The binder covers a stretch of the 10 kDa chaperonin from Flavobacteriaceae where strands and loops set hydrophobic side chains among polar and charged ones.

Target sequence: MQLLGDRILCTRIIEEKQTQSGLILPTNYQSENEYNVVAVGVKIKYLKPGDRIRKFKYADGLQMVLDGIEHFVLSEKDDVEVVL

The starting design is a 93-residue minibinder: GIKKFRLELEVEPPKDKDKKEQKKLIKKELSEYIKEQGLTIYEEPTVEEKGDKFIFTFYYEGDKKKSNDMVQFFKMAKKNKIRVIDFEELDDN

The binder's first helix lies along the target from Thr19 to Asn28, while its second reaches the target's Arg12, Ile14, Pro26, Ile69 and Glu70. All structures and outcomes here are computed, not measured. Each design is made from the reference, meaning the best design so far, and compared with it.

Problem: Is D69Q+F73E predicted to help binding, hurt it, or make no difference?

Solution: It hurts badly, and no reliable bound structure emerges. In the reference, binder Asp69 forms a salt bridge with target Arg12, and binder Phe73 rests on target Arg12, Ile14 and Pro26. Removing the bridge or putting a charge beside nonpolar residues could each be costly.

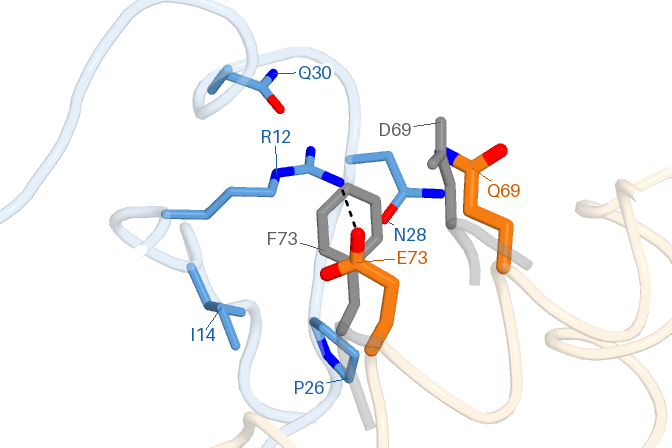
F73E and D69Q near target Arg12, Ile14 and Pro26, with old side chains gray, new ones orange and target residues blue. In every panel, a dashed line is a polar contact in that particular model; the text follows the consensus of the predictions, so the two can differ.

Problem: For modelled binding, is Y33R+D69K an improvement or a regression?

Solution: An improvement, and it becomes the reference. Binder Tyr33 lies against target Leu25 and Pro26 and hydrogen-bonds to the Pro26 backbone. Arginine keeps that bond and also reaches the backbone of target Thr27. Binder Lys69 gives up the salt bridge and only grazes target Gln30. Arginine's long reach and hydrogen-bond donors may suit this exposed backbone, though either mutation could supply the gain.

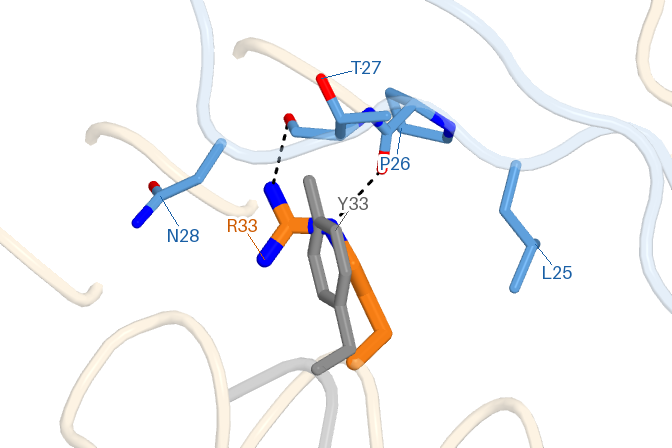
Y33R beside target Leu25, Pro26, Thr27 and Asn28.

Problem: What happens to predicted affinity with K17H+K78R?

Solution: It holds steady, and the reference stays. Binder position 17 just brushes target Ser21 with either side chain. At binder position 78, a backbone hydrogen bond to target Glu16 fades to a light touch, apparently at little cost.

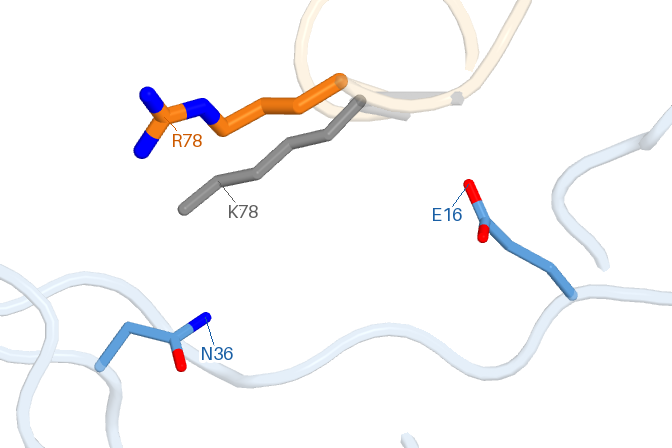
K78R with target Glu16 and Asn36.

Problem: Up, down, or flat: computed binding after F73Y?

Solution: Sharply down, with no dependable placement of the binder. Its Phe73 nestles among target Ile14, Pro26, Thr27, Asn28 and Gln30. Tyrosine adds only a hydroxyl, which suggests that this site has little room beyond the ring.

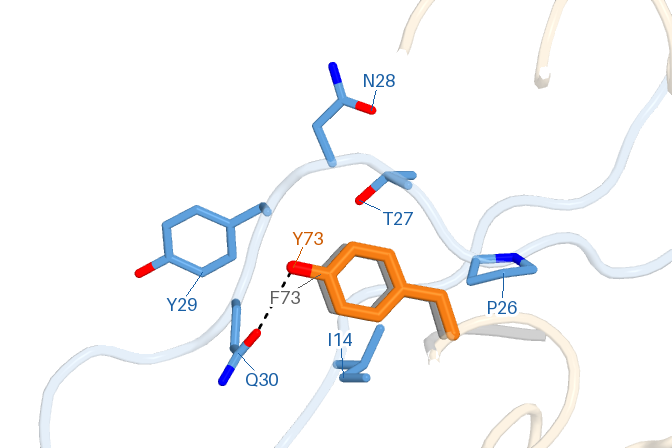
F73Y among target Ile14 and Pro26 through Gln30.

Problem: Would a Q72N variant be expected to beat the reference at binding?

Solution: Probably not; it falls short, and its bound arrangement is uncertain. Binder Gln72 leans on target Ile69 and Glu70 and hydrogen-bonds to the latter's backbone. Asparagine offers the same amide on a chain one carbon shorter, so reach probably matters.

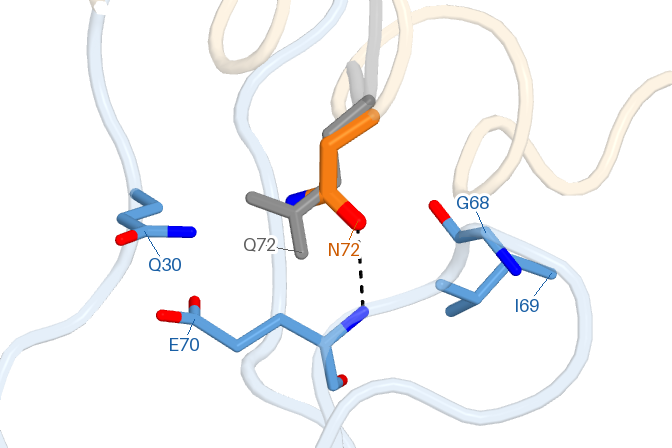
Q72N near target Gly68, Ile69 and Glu70.

Problem: How does F73N rate in the predictions: helpful, harmful, or neutral?

Solution: Very helpful, and this is the new reference. Binder Asn73 keeps the ring's contacts with target Pro26 and Gln30, while adding hydrogen bonds to Gln30 and the backbone of target Thr27 and Tyr29. A compact amide seems to satisfy polar groups that phenylalanine can only cover. Elsewhere, binder Gln22 gains a bond to the backbone of target Ser21.

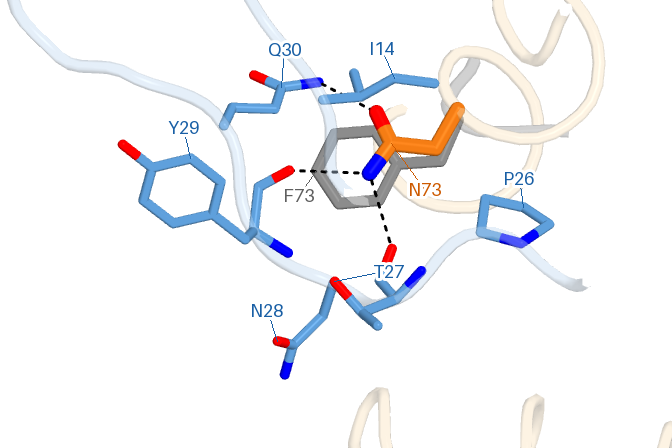
F73N with target Pro26, Thr27, Tyr29 and Gln30.

Problem: Is Q22M+K75H a step forward or back for predicted binding?

Solution: A step back. Methionine cannot make binder Gln22's hydrogen bond to the target Ser21 backbone. Binder His75 touches target Gly68 and Ile69 but lacks lysine's bond to the backbone of target Asp67. Both lost bonds are plausible causes, despite new ones forming elsewhere.

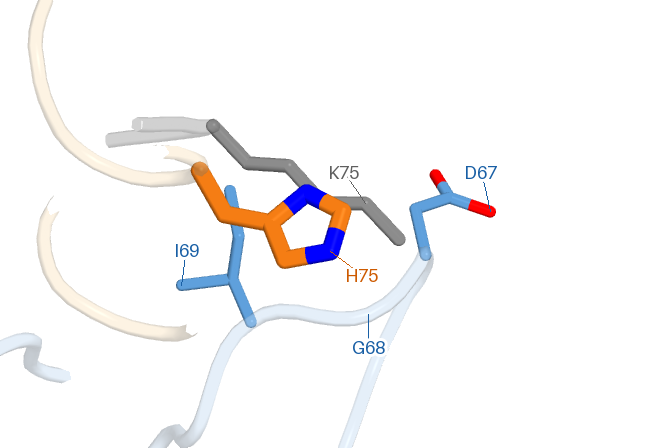
K75H beside target Asp67, Gly68 and Ile69.

Problem: How does computed affinity respond to R33E+K69Y+K79Y?

Solution: It falls steeply, leaving no trustworthy complex. In the reference, binder Arg33 and Lys69 bond to the target backbone from Pro26 to Asn28, and binder Lys79 sits against target Glu16 and Ile24. Glutamate cannot donate arginine's hydrogen bonds, and the tyrosines replace flexible, positive side chains with bulky rings. Any of these could contribute.

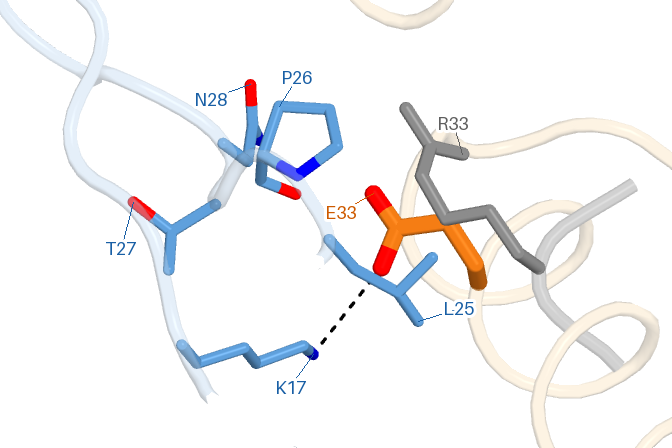
R33E near target Pro26, Thr27 and Asn28.

Problem: Does modelled binding go up, go down, or stay flat with Q72T+N73W+K75I?

Solution: It goes far down, and the binder's position is unresolved. Its Gln72, Asn73 and Lys75 all hydrogen-bond to target backbone. Threonine may be too short and tryptophan too large to do the same, while isoleucine's side chain has no donor at all.

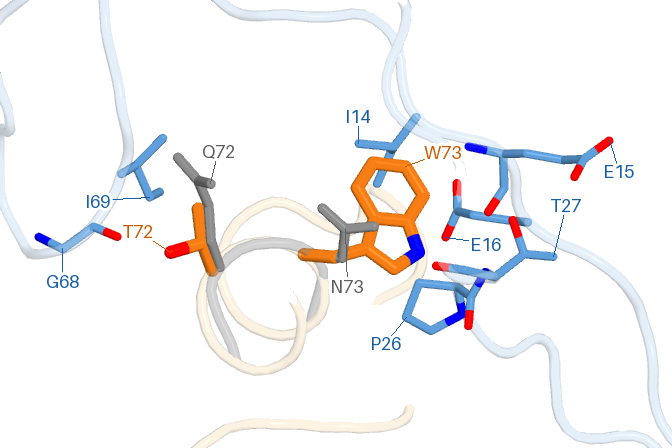
N73W and Q72T overlaid on the earlier pose, near target Ile14, Pro26 and Ile69.

Problem: If L30S+F74N+K79D were built, should we expect it to outbind the reference?

Solution: Probably not; it falls far short, with no convincing docked structure. Binder Leu30 and Phe74 cover target Leu25 and Pro26 respectively, and small polar replacements likely sacrifice that hydrophobic fit. Binder Asp79 could also repel target Glu16.

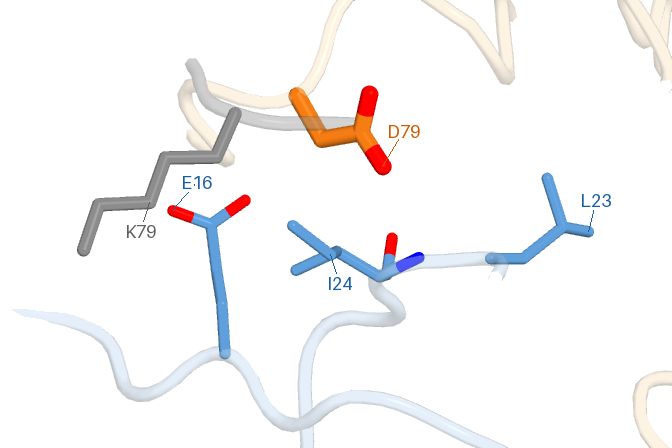
K79D overlaid on the earlier pose, with target Glu16, Leu23 and Ile24.

Problem: Does F74L help, hurt, or leave predicted binding alone?

Solution: It hurts a great deal. Leucine still meets target Pro26, as phenylalanine does, but binder Arg33 loses its hold on target Thr27 and Asn28 and settles against target Leu25. The broad ring may support the surrounding geometry, although the contacts do not fully explain so large a drop.

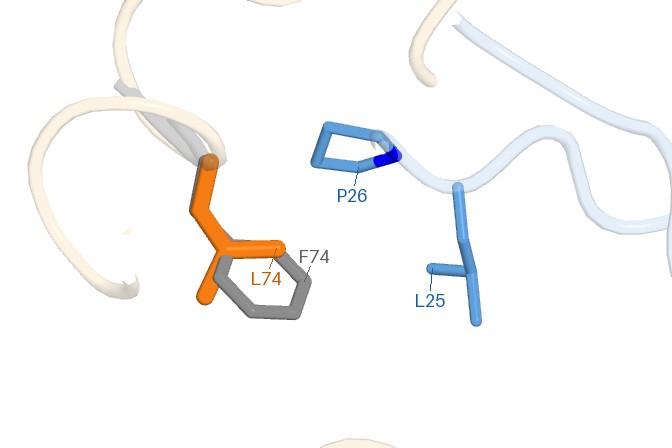
F74L beside target Leu25 and Pro26.

Problem: Is E29I+K69H an improvement or a regression in computed binding?

Solution: A regression. Binder Glu29 hydrogen-bonds to the side chains of target Thr19 and Ser21 and the backbone of Gln20 and Ser21. Isoleucine offers only nonpolar contact with target Thr19 and Leu25. Binder His69 keeps lysine's contacts and adds a bond to target Asn28, so the lost glutamate network is the likelier cause, though it is not tested alone.

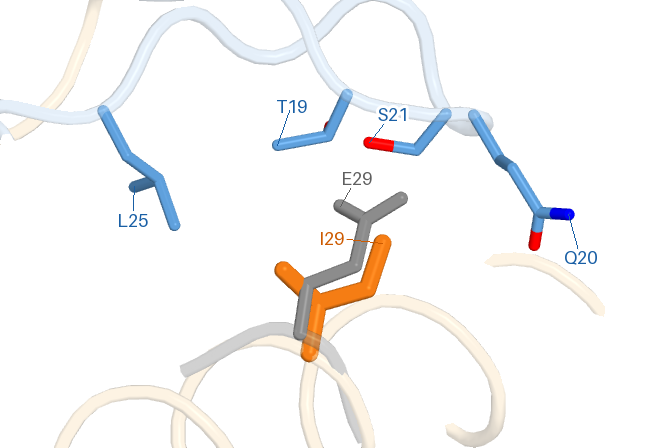
E29I with target Thr19, Gln20, Ser21 and Leu25.

Problem: What does P14H do to expected affinity?

Solution: It lowers it. Binder Pro14 fits against target Gly22 and Leu23. Histidine trades this for a hydrogen bond to the target Ser21 backbone, while binder Gln22 loses its own bond there and binder Val11 leaves target Leu23. Proline's rigid ring may keep this binder loop suitably shaped.

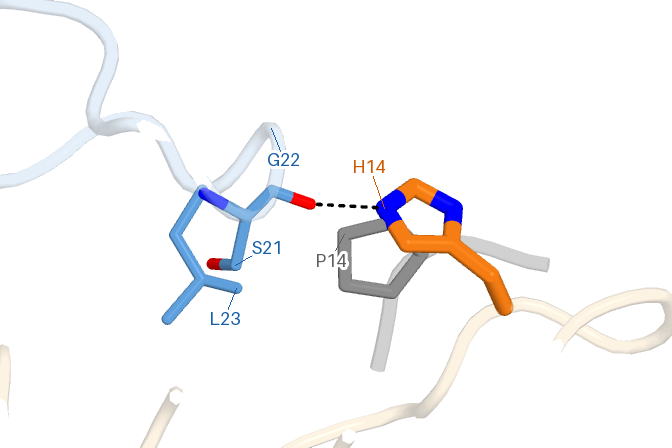
P14H near target Ser21, Gly22 and Leu23.

Problem: Up, down, or flat: predicted binding after M76N+A77K+K79N?

Solution: Far down, with no clear binding mode. Binder Met76 spans target Arg12, Ile14 and Ile69, and binder Ala77 tucks against target Glu16 and Pro26. Asparagine probably covers less than methionine, and lysine may crowd alanine's space. K79N also removes a positive charge beside target Glu16.

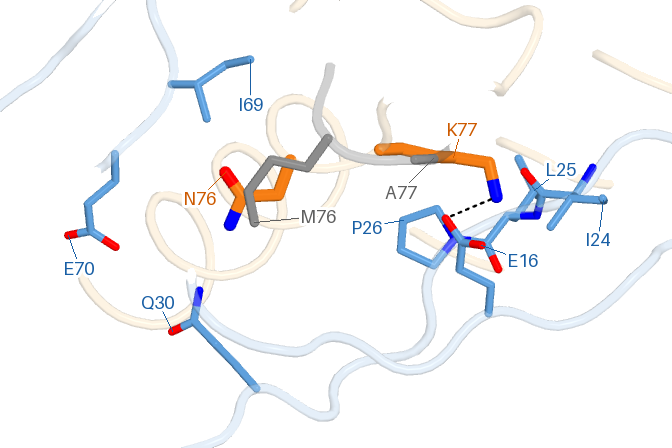
A77K and M76N with target Glu16, Pro26 and Ile69.

Problem: Would L30Y be predicted to bind better than the reference?

Solution: Probably not; it does worse. Either side chain contacts target Leu25, but with tyrosine, binder Gln22 and Arg33 lose bonds to the backbone of target Ser21 and Thr27 respectively. The larger ring may nudge the first helix out of position.

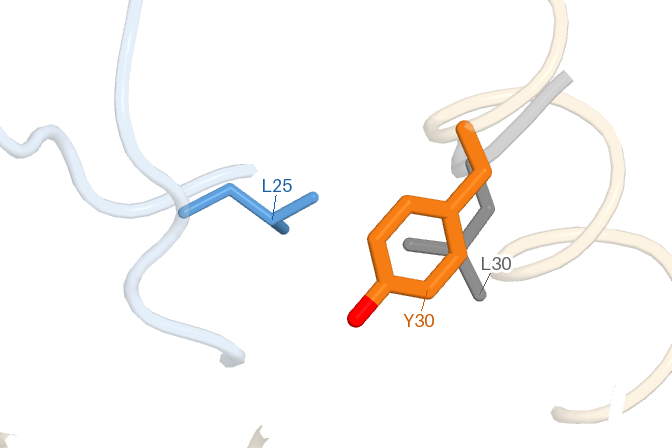
L30Y beside target Leu25.

Problem: Helpful, harmful, or neutral: how does I26F+Q72E+A77K affect modelled binding?

Solution: Very harmful, and the complex cannot be modelled reliably. Binder Ile26 rests on target Leu23 and binder Ala77 on target Glu16 and Pro26, where larger residues may not fit. Q72E swaps a donor amide for a negative charge beside target Glu70. The separate costs are unknown.

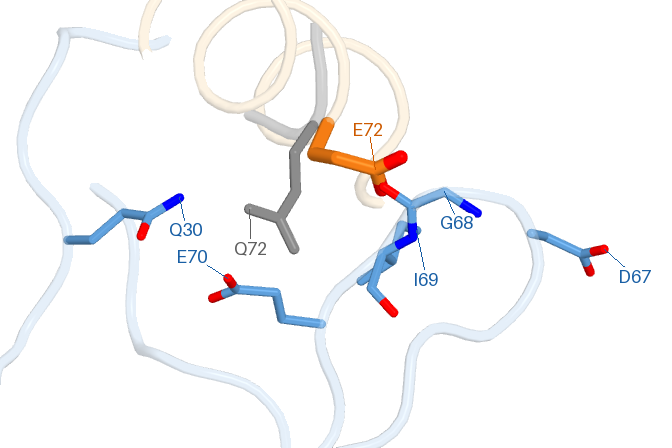
Q72E overlaid on the earlier pose, near target Asp67 through Glu70.

Problem: Does K75R+N80S+E89N advance or set back predicted binding?

Solution: It advances it, and all three mutations enter the reference. Binder Arg75 bonds to the backbone of target Gly68, whereas lysine reaches that of Asp67. Binder Asn80 makes only glancing contact, but the smaller serine hydrogen-bonds to target Glu16 and the Ile24 backbone. Binder position 89 has no lasting target contact either way. The new bonds plausibly explain the gain, but no mutation is isolated.

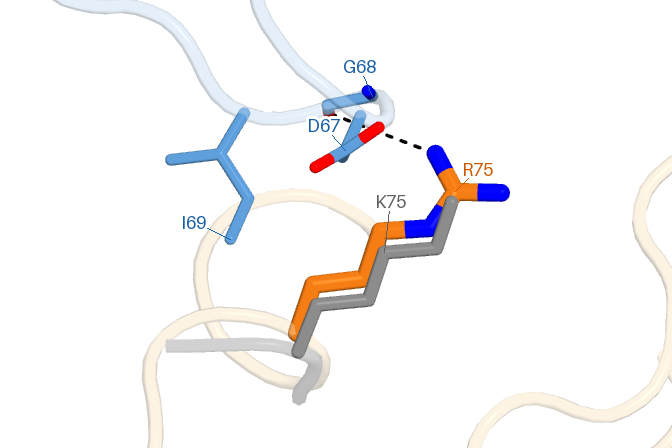
K75R with target Asp67, Gly68 and Ile69.

Problem: What happens to computed affinity when K17L+E29L+A77T is introduced?

Solution: It falls. Binder Leu17 loses lysine's bond to the target Ser21 backbone, and binder Leu29 touches target Thr19 without any of glutamate's hydrogen bonds. Binder Thr77 only skims target Glu16 and Pro26, where alanine sits snugly. Hydrophobic side chains again seem poorly matched to the target's polar turn around Ser21.

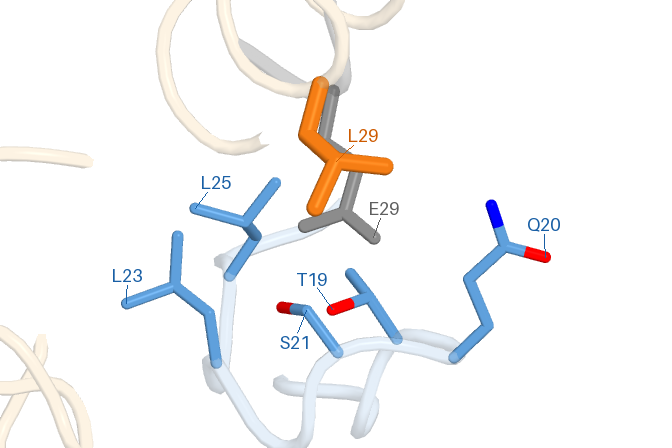
E29L near target Thr19, Gln20 and Ser21.

Problem: Is expected binding up, down, or flat with L30Y+K79R?

Solution: Down. Binder Tyr30 still meets target Leu25, and binder Arg79 preserves lysine's contacts with target Glu16 and Ile24. However, binder Lys17 and Gln22 both let go of the target Ser21 backbone. This echoes L30Y alone and suggests that tyrosine's bulk disturbs other parts of the interface.

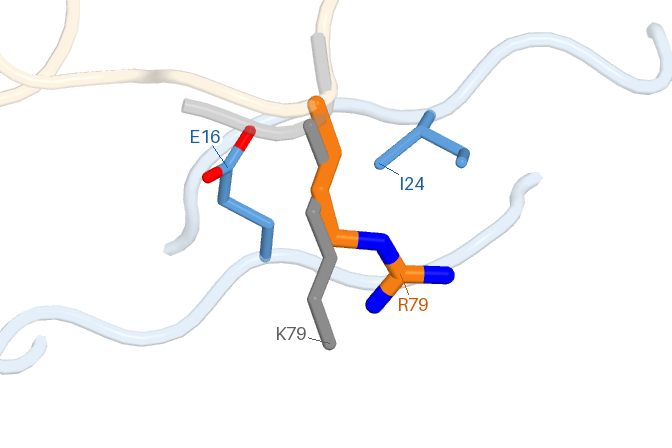
K79R beside target Glu16 and Ile24.

The best design overall carries Y33R+D69K+F73N+K75R+N80S+E89N. It is predicted to bind far better than the start, with a confidently modelled interface.

Final sequence: GIKKFRLELEVEPPKDKDKKEQKKLIKKELSERIKEQGLTIYEEPTVEEKGDKFIFTFYYEGDKKKSNKMVQNFRMAKKSKIRVIDFENLDDN

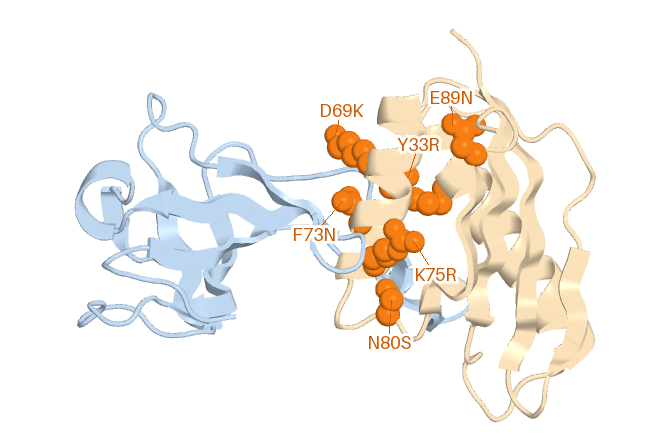
The final complex, with the target pale blue, the binder pale orange and side chains that differ from the start as orange spheres.

For this target, the predictions favor a binder that hydrogen-bonds to exposed backbone around a closely fitted hydrophobic center. The clearest evidence is for a compact amide, asparagine, at binder position 73 and the longer glutamine at 72. Designs with several mutations also support the binder's Glu29 facing the target's Thr19 to Ser21 turn, long positive donors at binder positions 33, 69 and 75, and a small hydroxyl at 80 near target Glu16.

Among the binder's nonpolar residues, the predictions favor aromatic Phe74, moderately sized Leu30 and rigid Pro14, with less direct support for keeping Ile26, Met76 and small Ala77. They argue against bulky rings at binder positions 30 and 73, hydrophobic replacements for Glu29, and new negative charges at the interface, although those charges appear only alongside other mutations.